User: The target is a response regulator from Alsobacter, possibly just one domain of it. Which site does the binder cover?

Target: MTTDPGTCGVSVETHLALECNRHVRTRGRRVSRRKTPLSPQRPYVVLLVEDEPLIALTLVDLIEELGHTAIEAMTAGDALQIFRSRDDIDLLVTDIGLPDLAGDALAAECRSAMPMLPVIFATGHNAGAAPDGPLPAPPTLRLAKPFQIQELEAAINRVMANVVPN

Starting binder: SVEDLKMEDFSEEEREAARKLIEFLRSGIPGSKDPEKQVEFIRENMKKQGFNFTERDLELMLRLIKIFRKNPKLFREFYEAYKEEAANQ

The predicted pose of the binder on its target:
Amino acid sequence: MTTDPGTCGVSVETHLALECNRHVRTRGRRVSRRKTPLSPQRPYVVLLVEDEPLIALTLVDLIEELGHTAIEAMTAGDALQIFRSRDDIDLLVTDIGLPDLAGDALAAECRSAMPMLPVIFATGHNAGAAPDGPLPAPPTLRLAKPFQIQELEAAINRVMANVVPN
Amino acid sequence: SVEDLKMEDFSEEEREAARKLIEFLRSGIPGSKDPEKQVEFIRENMKKQGFNFTERDLELMLRLIKIFRKNPKLFREFYEAYKEEAANQ
Repeated sequence: MTTDPGTCGVSVETHLALECNRHVRTRGRRVSRRKTPLSPQRPYVVLLVEDEPLIALTLVDLIEELGHTAIEAMTAGDALQIFRSRDDIDLLVTDIGLPDLAGDALAAECRSAMPMLPVIFATGHNAGAAPDGPLPAPPTLRLAKPFQIQELEAAINRVMANVVPN
Repeated sequence: SVEDLKMEDFSEEEREAARKLIEFLRSGIPGSKDPEKQVEFIRENMKKQGFNFTERDLELMLRLIKIFRKNPKLFREFYEAYKEEAANQ
């Protein structure tokens, strides 16, 4: 009955999660079984920054096929303008090699206003595997090209999951 | 000119190559933005991604990529036709 399981990382109970229920994490608090994380996912609003039009259209279609909304920008400047004009961007997906500003600089600019903004970098370089388990804040993944829809879906789900604070 | 092209201006062979190109792109987003390097990427990776394109297919894909970069609206039309055909299986 209690709807306040601000516990946690969610917590438990019924319950849980809780159950039951509170601050960090008393005994018996295991993340993997938390009922709350299986709540129906809402569509995300994805700001997609890609300057190659065939790649951009394909990614828009794949993002929409996953049930999300894609907002497309062809440059970092356009992406910043869109980001600053809206309050509903949930996720940035950007190529690093943009014509005007590198995608990592774009992400830093967006994060100056939204420090916890999830970011996926679509890159031609392998940046090393992210560790399994929860991502540190702010949630960031690098997705090496080439990638498939399943890899894009997994990356989105992972960066949008609850983040363990540093 | 490229901007005046419509889907009707393309042969069935060219339309089939466009479907193959779209299928490949959906299976693996290429890293390069240069058309020649994109086709080389397709040639090098197609079997790993479950495709077996001919050299004729790749030749047509190169021409299509160059056309679609100049006419993204036309690429969208081919893409929508692809999606409709895929939905019908």

Reply: The site spans the target's helical stretch from Pro53 to Glu65, nearby acidic residues such as Glu50, Glu52 and Asp95, and a loop from Lys145 to Gln148. The binder is an 89-residue minibinder. All structures and binding effects here are computed, not measured.

User: If Y79V and K83R go into the binder, is the complex more or less stable?

Reply: Much less stable, by prediction. In the binder's fourth helix, Tyr79 lies against target Leu57, Thr58 and Asp61 and hydrogen-bonds to Asp61. Valine keeps only a contact with Asp61. Arg83 retains the lysine's salt bridge to Asp61 and adds one to Glu64. Losing the ring's broad coverage is a plausible cause, though the edits aren't separated.

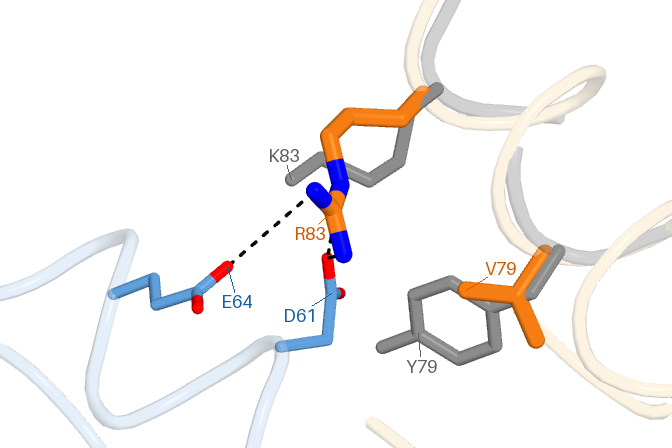
Y79V and K83R by target Asp61 and Glu64, with the old binder laid onto the new pose, old side chains gray, new ones orange and target residues blue. Dashes in these pictures mark polar contacts in a single prediction; a bond that most other predictions lack is treated as absent in the text.

User: Which binds more tightly, the F75M, R76Q variant or the starting design?

Reply: The starting design, in the prediction. In the fourth helix, Met75 keeps the phenylalanine's contacts with target Leu54 and Leu57 and adds Pro53, but Gln76 only grazes Leu57, where arginine rests against it. Binder Ile29, Ile65 and Pro72 also lose contacts, so the pair may loosen the fit more widely.

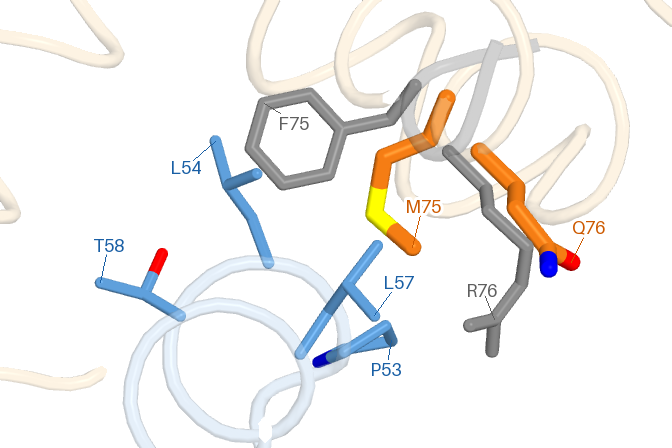
F75M and R76Q beside target Pro53, Leu54, Leu57 and Thr58.

User: I'm thinking about R76L alone. Worth it?

Reply: Not for binding; little change is expected. Leucine rests on target Leu57 as arginine does, suggesting that this contact uses the arginine's hydrocarbon stem more than its charge. The starting design stays in place.

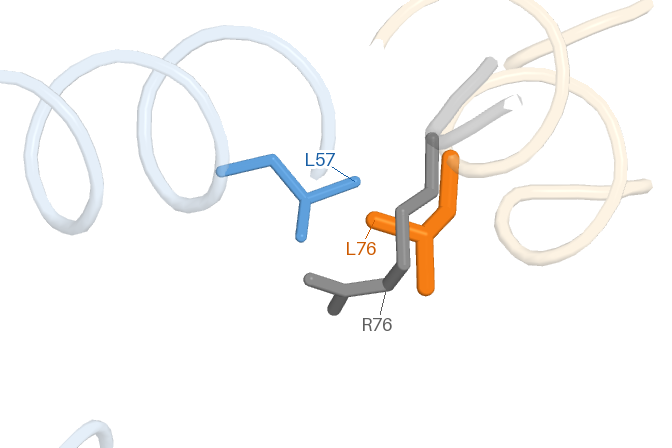
R76L next to target Leu57.

User: How is binding affected by G31P with R69Q?

Reply: Positively, the prediction says. In the third helix, Arg69 only skims target Glu52, Pro53 and Leu54, whereas Gln69 sits against Glu52 and hydrogen-bonds to it. Pro31, like the glycine, has little contact with target Lys145, but may stiffen the binder's loop. Either edit could be responsible. Both carry forward into the best design so far.

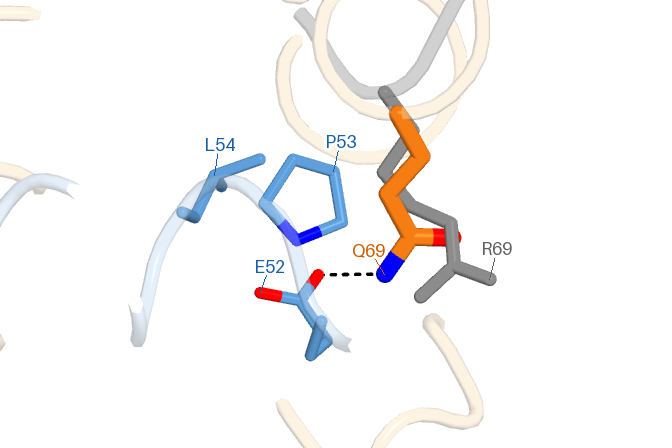
R69Q with target Glu52, Pro53 and Leu54.

User: Is adding L21V and Y79F a gain or a loss?

Reply: Seemingly a wash, as modelled. In the first helix, Leu21 hardly reaches target Leu54, and valine makes no lasting contact. Phe79 gives up the hydrogen bond to Asp61 but still covers Leu57, Thr58 and Asp61, which suggests that the ring matters more than the hydroxyl. Neither edit is kept.

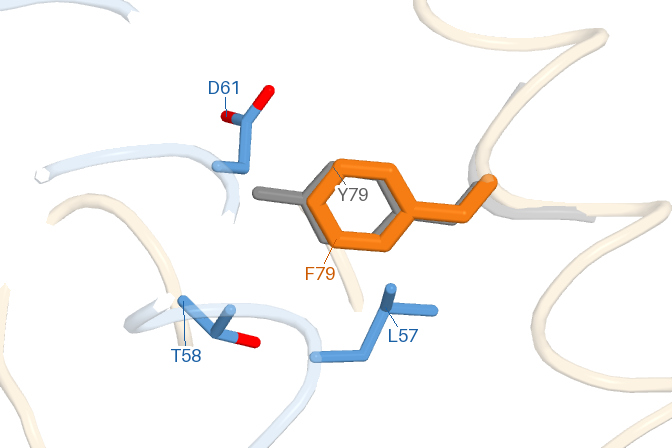
Y79F against target Leu57, Thr58 and Asp61.

User: Classify binding with Q38N and F75Y as increased, decreased or unchanged.

Reply: Essentially unchanged in the prediction, so both are left behind. Gln38, in the second helix, brushes target Glu52 and Ile55, and the shorter asparagine has no stable contact. Tyr75 covers Leu54 and Leu57 as phenylalanine does, so there appears to be room for a hydroxyl.

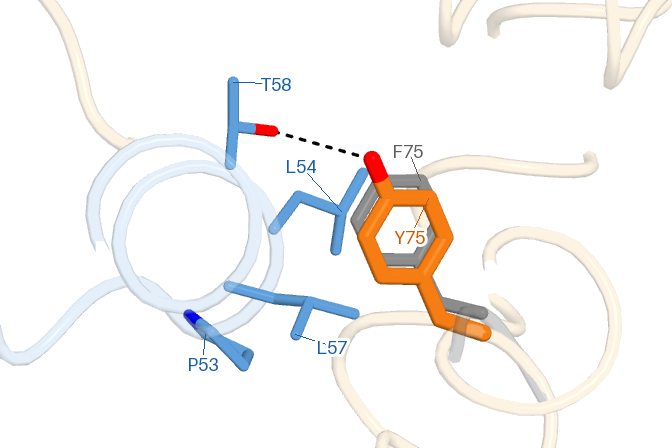
F75Y near target Pro53, Leu54, Leu57 and Thr58.

User: Would L25Y and R76F make the complex more or less stable?

Reply: About equally stable, as computed. In the first helix, Tyr25 keeps the leucine's contact with target Leu54 and also reaches Thr58. Phe76 takes over from arginine on Leu57. Both spots seem to accept a ring without rewarding it, and the best design so far stands.

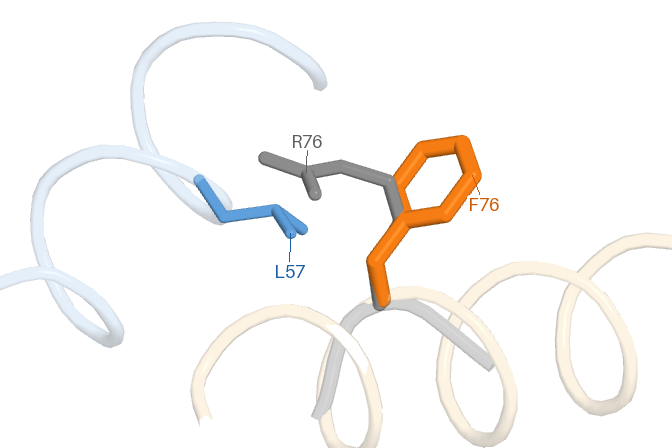
R76F alongside target Leu57.

User: Which binds more tightly, the P30D variant or the best design so far?

Reply: The best design so far is predicted to. Proline and aspartate at this loop position both just brush target Ile55 and Lys145, so the contacts don't explain the loss. Proline may help hold the loop's shape, or an extra negative charge may be unwelcome near an acidic site.

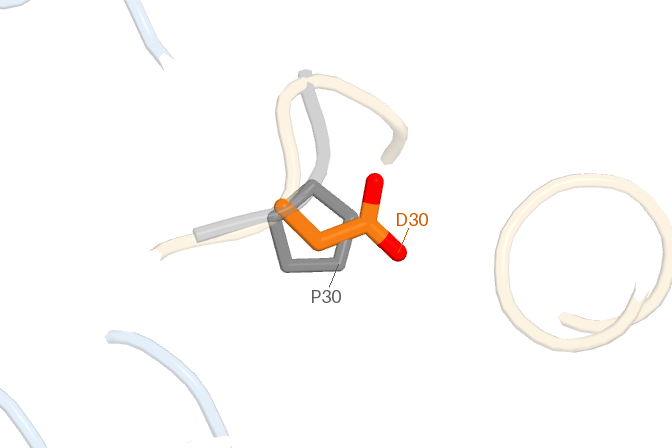
P30D, with no target residue close enough to be drawn.

User: What about I65M in the binder? Worth it?

Reply: No real change in binding is expected, and it isn't kept. From the third helix, methionine meets target Leu54 just as isoleucine does. One nonpolar side chain apparently stands in for the other.

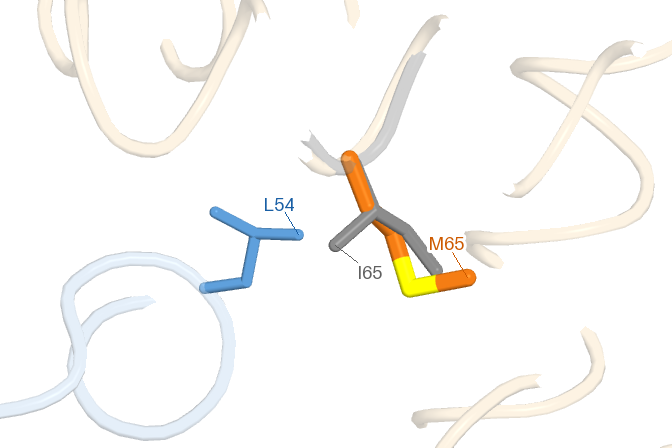
I65M at target Leu54, with the old binder laid onto the new pose.

User: How do R26F and Q49F affect binding?

Reply: Very negatively, in the model. Arg26, in the first helix, forms salt bridges with target Asp61 and Glu65. Phenylalanine lies against Asp61 and Leu62 but cannot pair with the acids. In the second helix, Gln49 only skims Pro146, and Phe49 finds no lasting contact. The lost salt bridges are the likelier cause, although the edits come together.

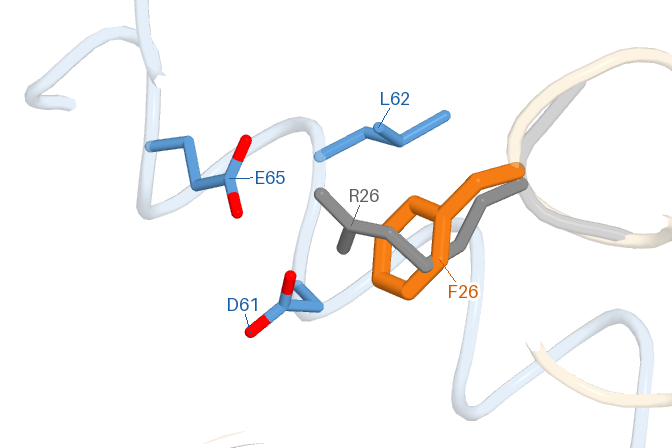
R26F by target Asp61, Leu62 and Glu65, with the old binder laid onto the new pose.

User: In your view, is R26L with Y79S a gain or a loss?

Reply: A predicted loss. Leu26 gives up the salt bridges and only grazes target Thr58, Asp61 and Leu62. Ser79 still hydrogen-bonds to Asp61 but loses the ring's packing along the target helix. Each edit removes contacts, so the blame can't be assigned to just one.

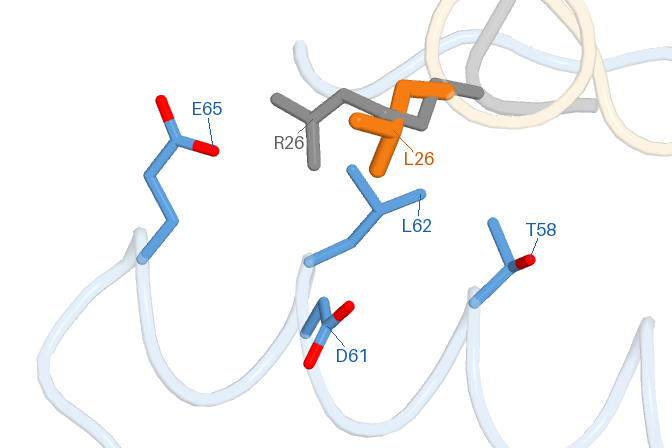
R26L near target Thr58, Asp61, Leu62 and Glu65.

User: Does S27Q leave binding increased, decreased or unchanged?

Reply: Effectively unchanged, by prediction. In the first helix, serine and glutamine both sit at the fringe of target Phe147 and Gln148. The extra length finds no new partner, and Ser27 stays.

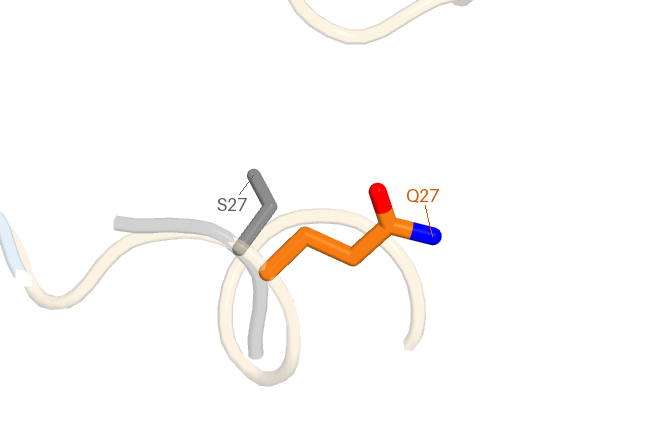
S27Q, with no target residue near enough to be shown.

User: If R26D goes in, is the complex more or less stable?

Reply: Far less stable, as modelled. The salt bridges to target Asp61 and Glu65 disappear, and aspartate puts a negative charge close to Asp61. Binder Phe68, Tyr79 and Lys83 lose contacts too. This lone edit isolates position 26 and suggests that its charge needs to complement the target's acids.

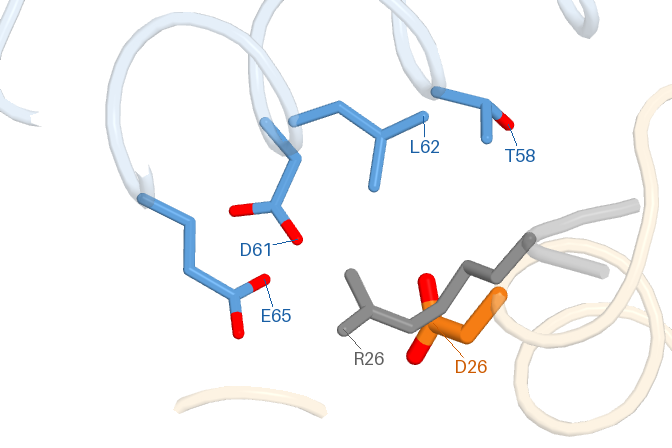
R26D facing target Thr58, Asp61, Leu62 and Glu65.

User: Compare the G28L variant with the best design so far. Which binds more tightly?

Reply: The G28L variant, according to the prediction. Gly28, in the binder's loop, has no side chain and scarcely meets target Pro146 and Phe147. Leucine settles against both, probably burying nonpolar surface that glycine leaves open. Binder Gln38 also gains a hydrogen bond to Glu52. G28L joins G31P and R69Q in the best design so far.

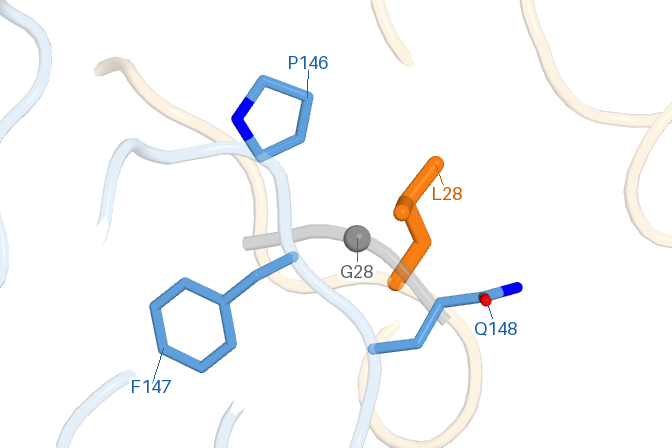
G28L with target Pro146, Phe147 and Gln148.

User: I'm thinking about I29R with P72V. Worth it?

Reply: Probably not; binding is predicted to fall. From the loop, Ile29 nestles among target Thr58, Leu59, Lys145 and Phe147. Arginine keeps the backbone hydrogen bond to Phe147 and gains salt bridges to Glu50 and Asp95, but leaves Thr58 and Leu59 and brings its charge close to Lys145. Val72, in the fourth helix, touches Pro53 as proline does. The new salt bridges may not repay burying a charge, though P72V could also contribute.

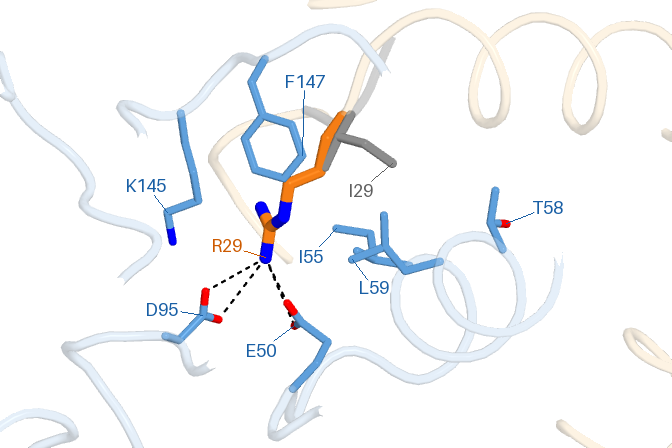
I29R among target Glu50, Ile55, Thr58, Leu59, Asp95, Lys145 and Phe147.

User: Which design comes out best overall?

Reply: The one carrying G28L, G31P and R69Q. It is predicted to bind far better than the start, with a confidently modelled interface.

Final binder: SVEDLKMEDFSEEEREAARKLIEFLRSLIPPSKDPEKQVEFIRENMKKQGFNFTERDLELMLRLIKIFQKNPKLFREFYEAYKEEAANQ

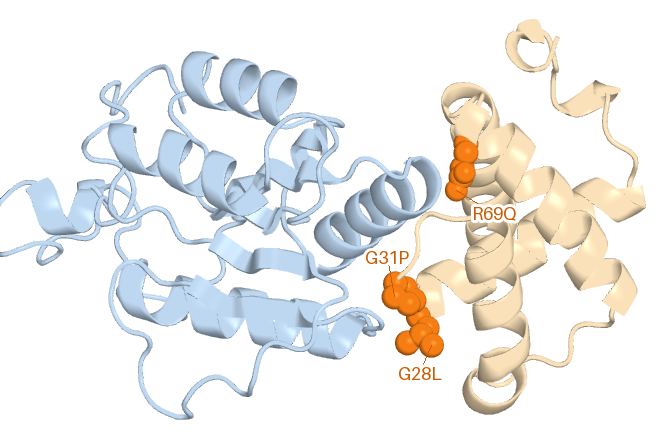
The whole final complex, with the target pale blue, the binder pale orange and the side chains that differ from the start as orange spheres.

User: So what does this target want from a binder?

Reply: The predictions favor nonpolar cover along the target's helix. Binder positions 25, 65, 68, 75 and 76 supply it around target Leu54 and Leu57, and several tolerate similar or larger side chains. Position 79 seems to need an aromatic ring over Leu57, Thr58 and Asp61, with the hydroxyl optional.

At the acidic end of that helix, they favor positive charge: binder Arg26 pairs with target Asp61 and Glu65, and binder Lys83 with Asp61. In the binder's loop, they favor Leu28 against target Pro146 and Phe147, Ile29 with its backbone bond to Phe147, and Pro30, while Lys33 pairs with target Asp51. Binder Pro31 and Gln69, the latter bonding to target Glu52, are supported only as a pair.

Above all, the predictions argue against an acid at binder position 26, and also against aspartate at 30. On the evidence of paired edits only, they disfavor nonpolar residues at 26, small ones at 79, arginine at 29, and Met75 together with Gln76.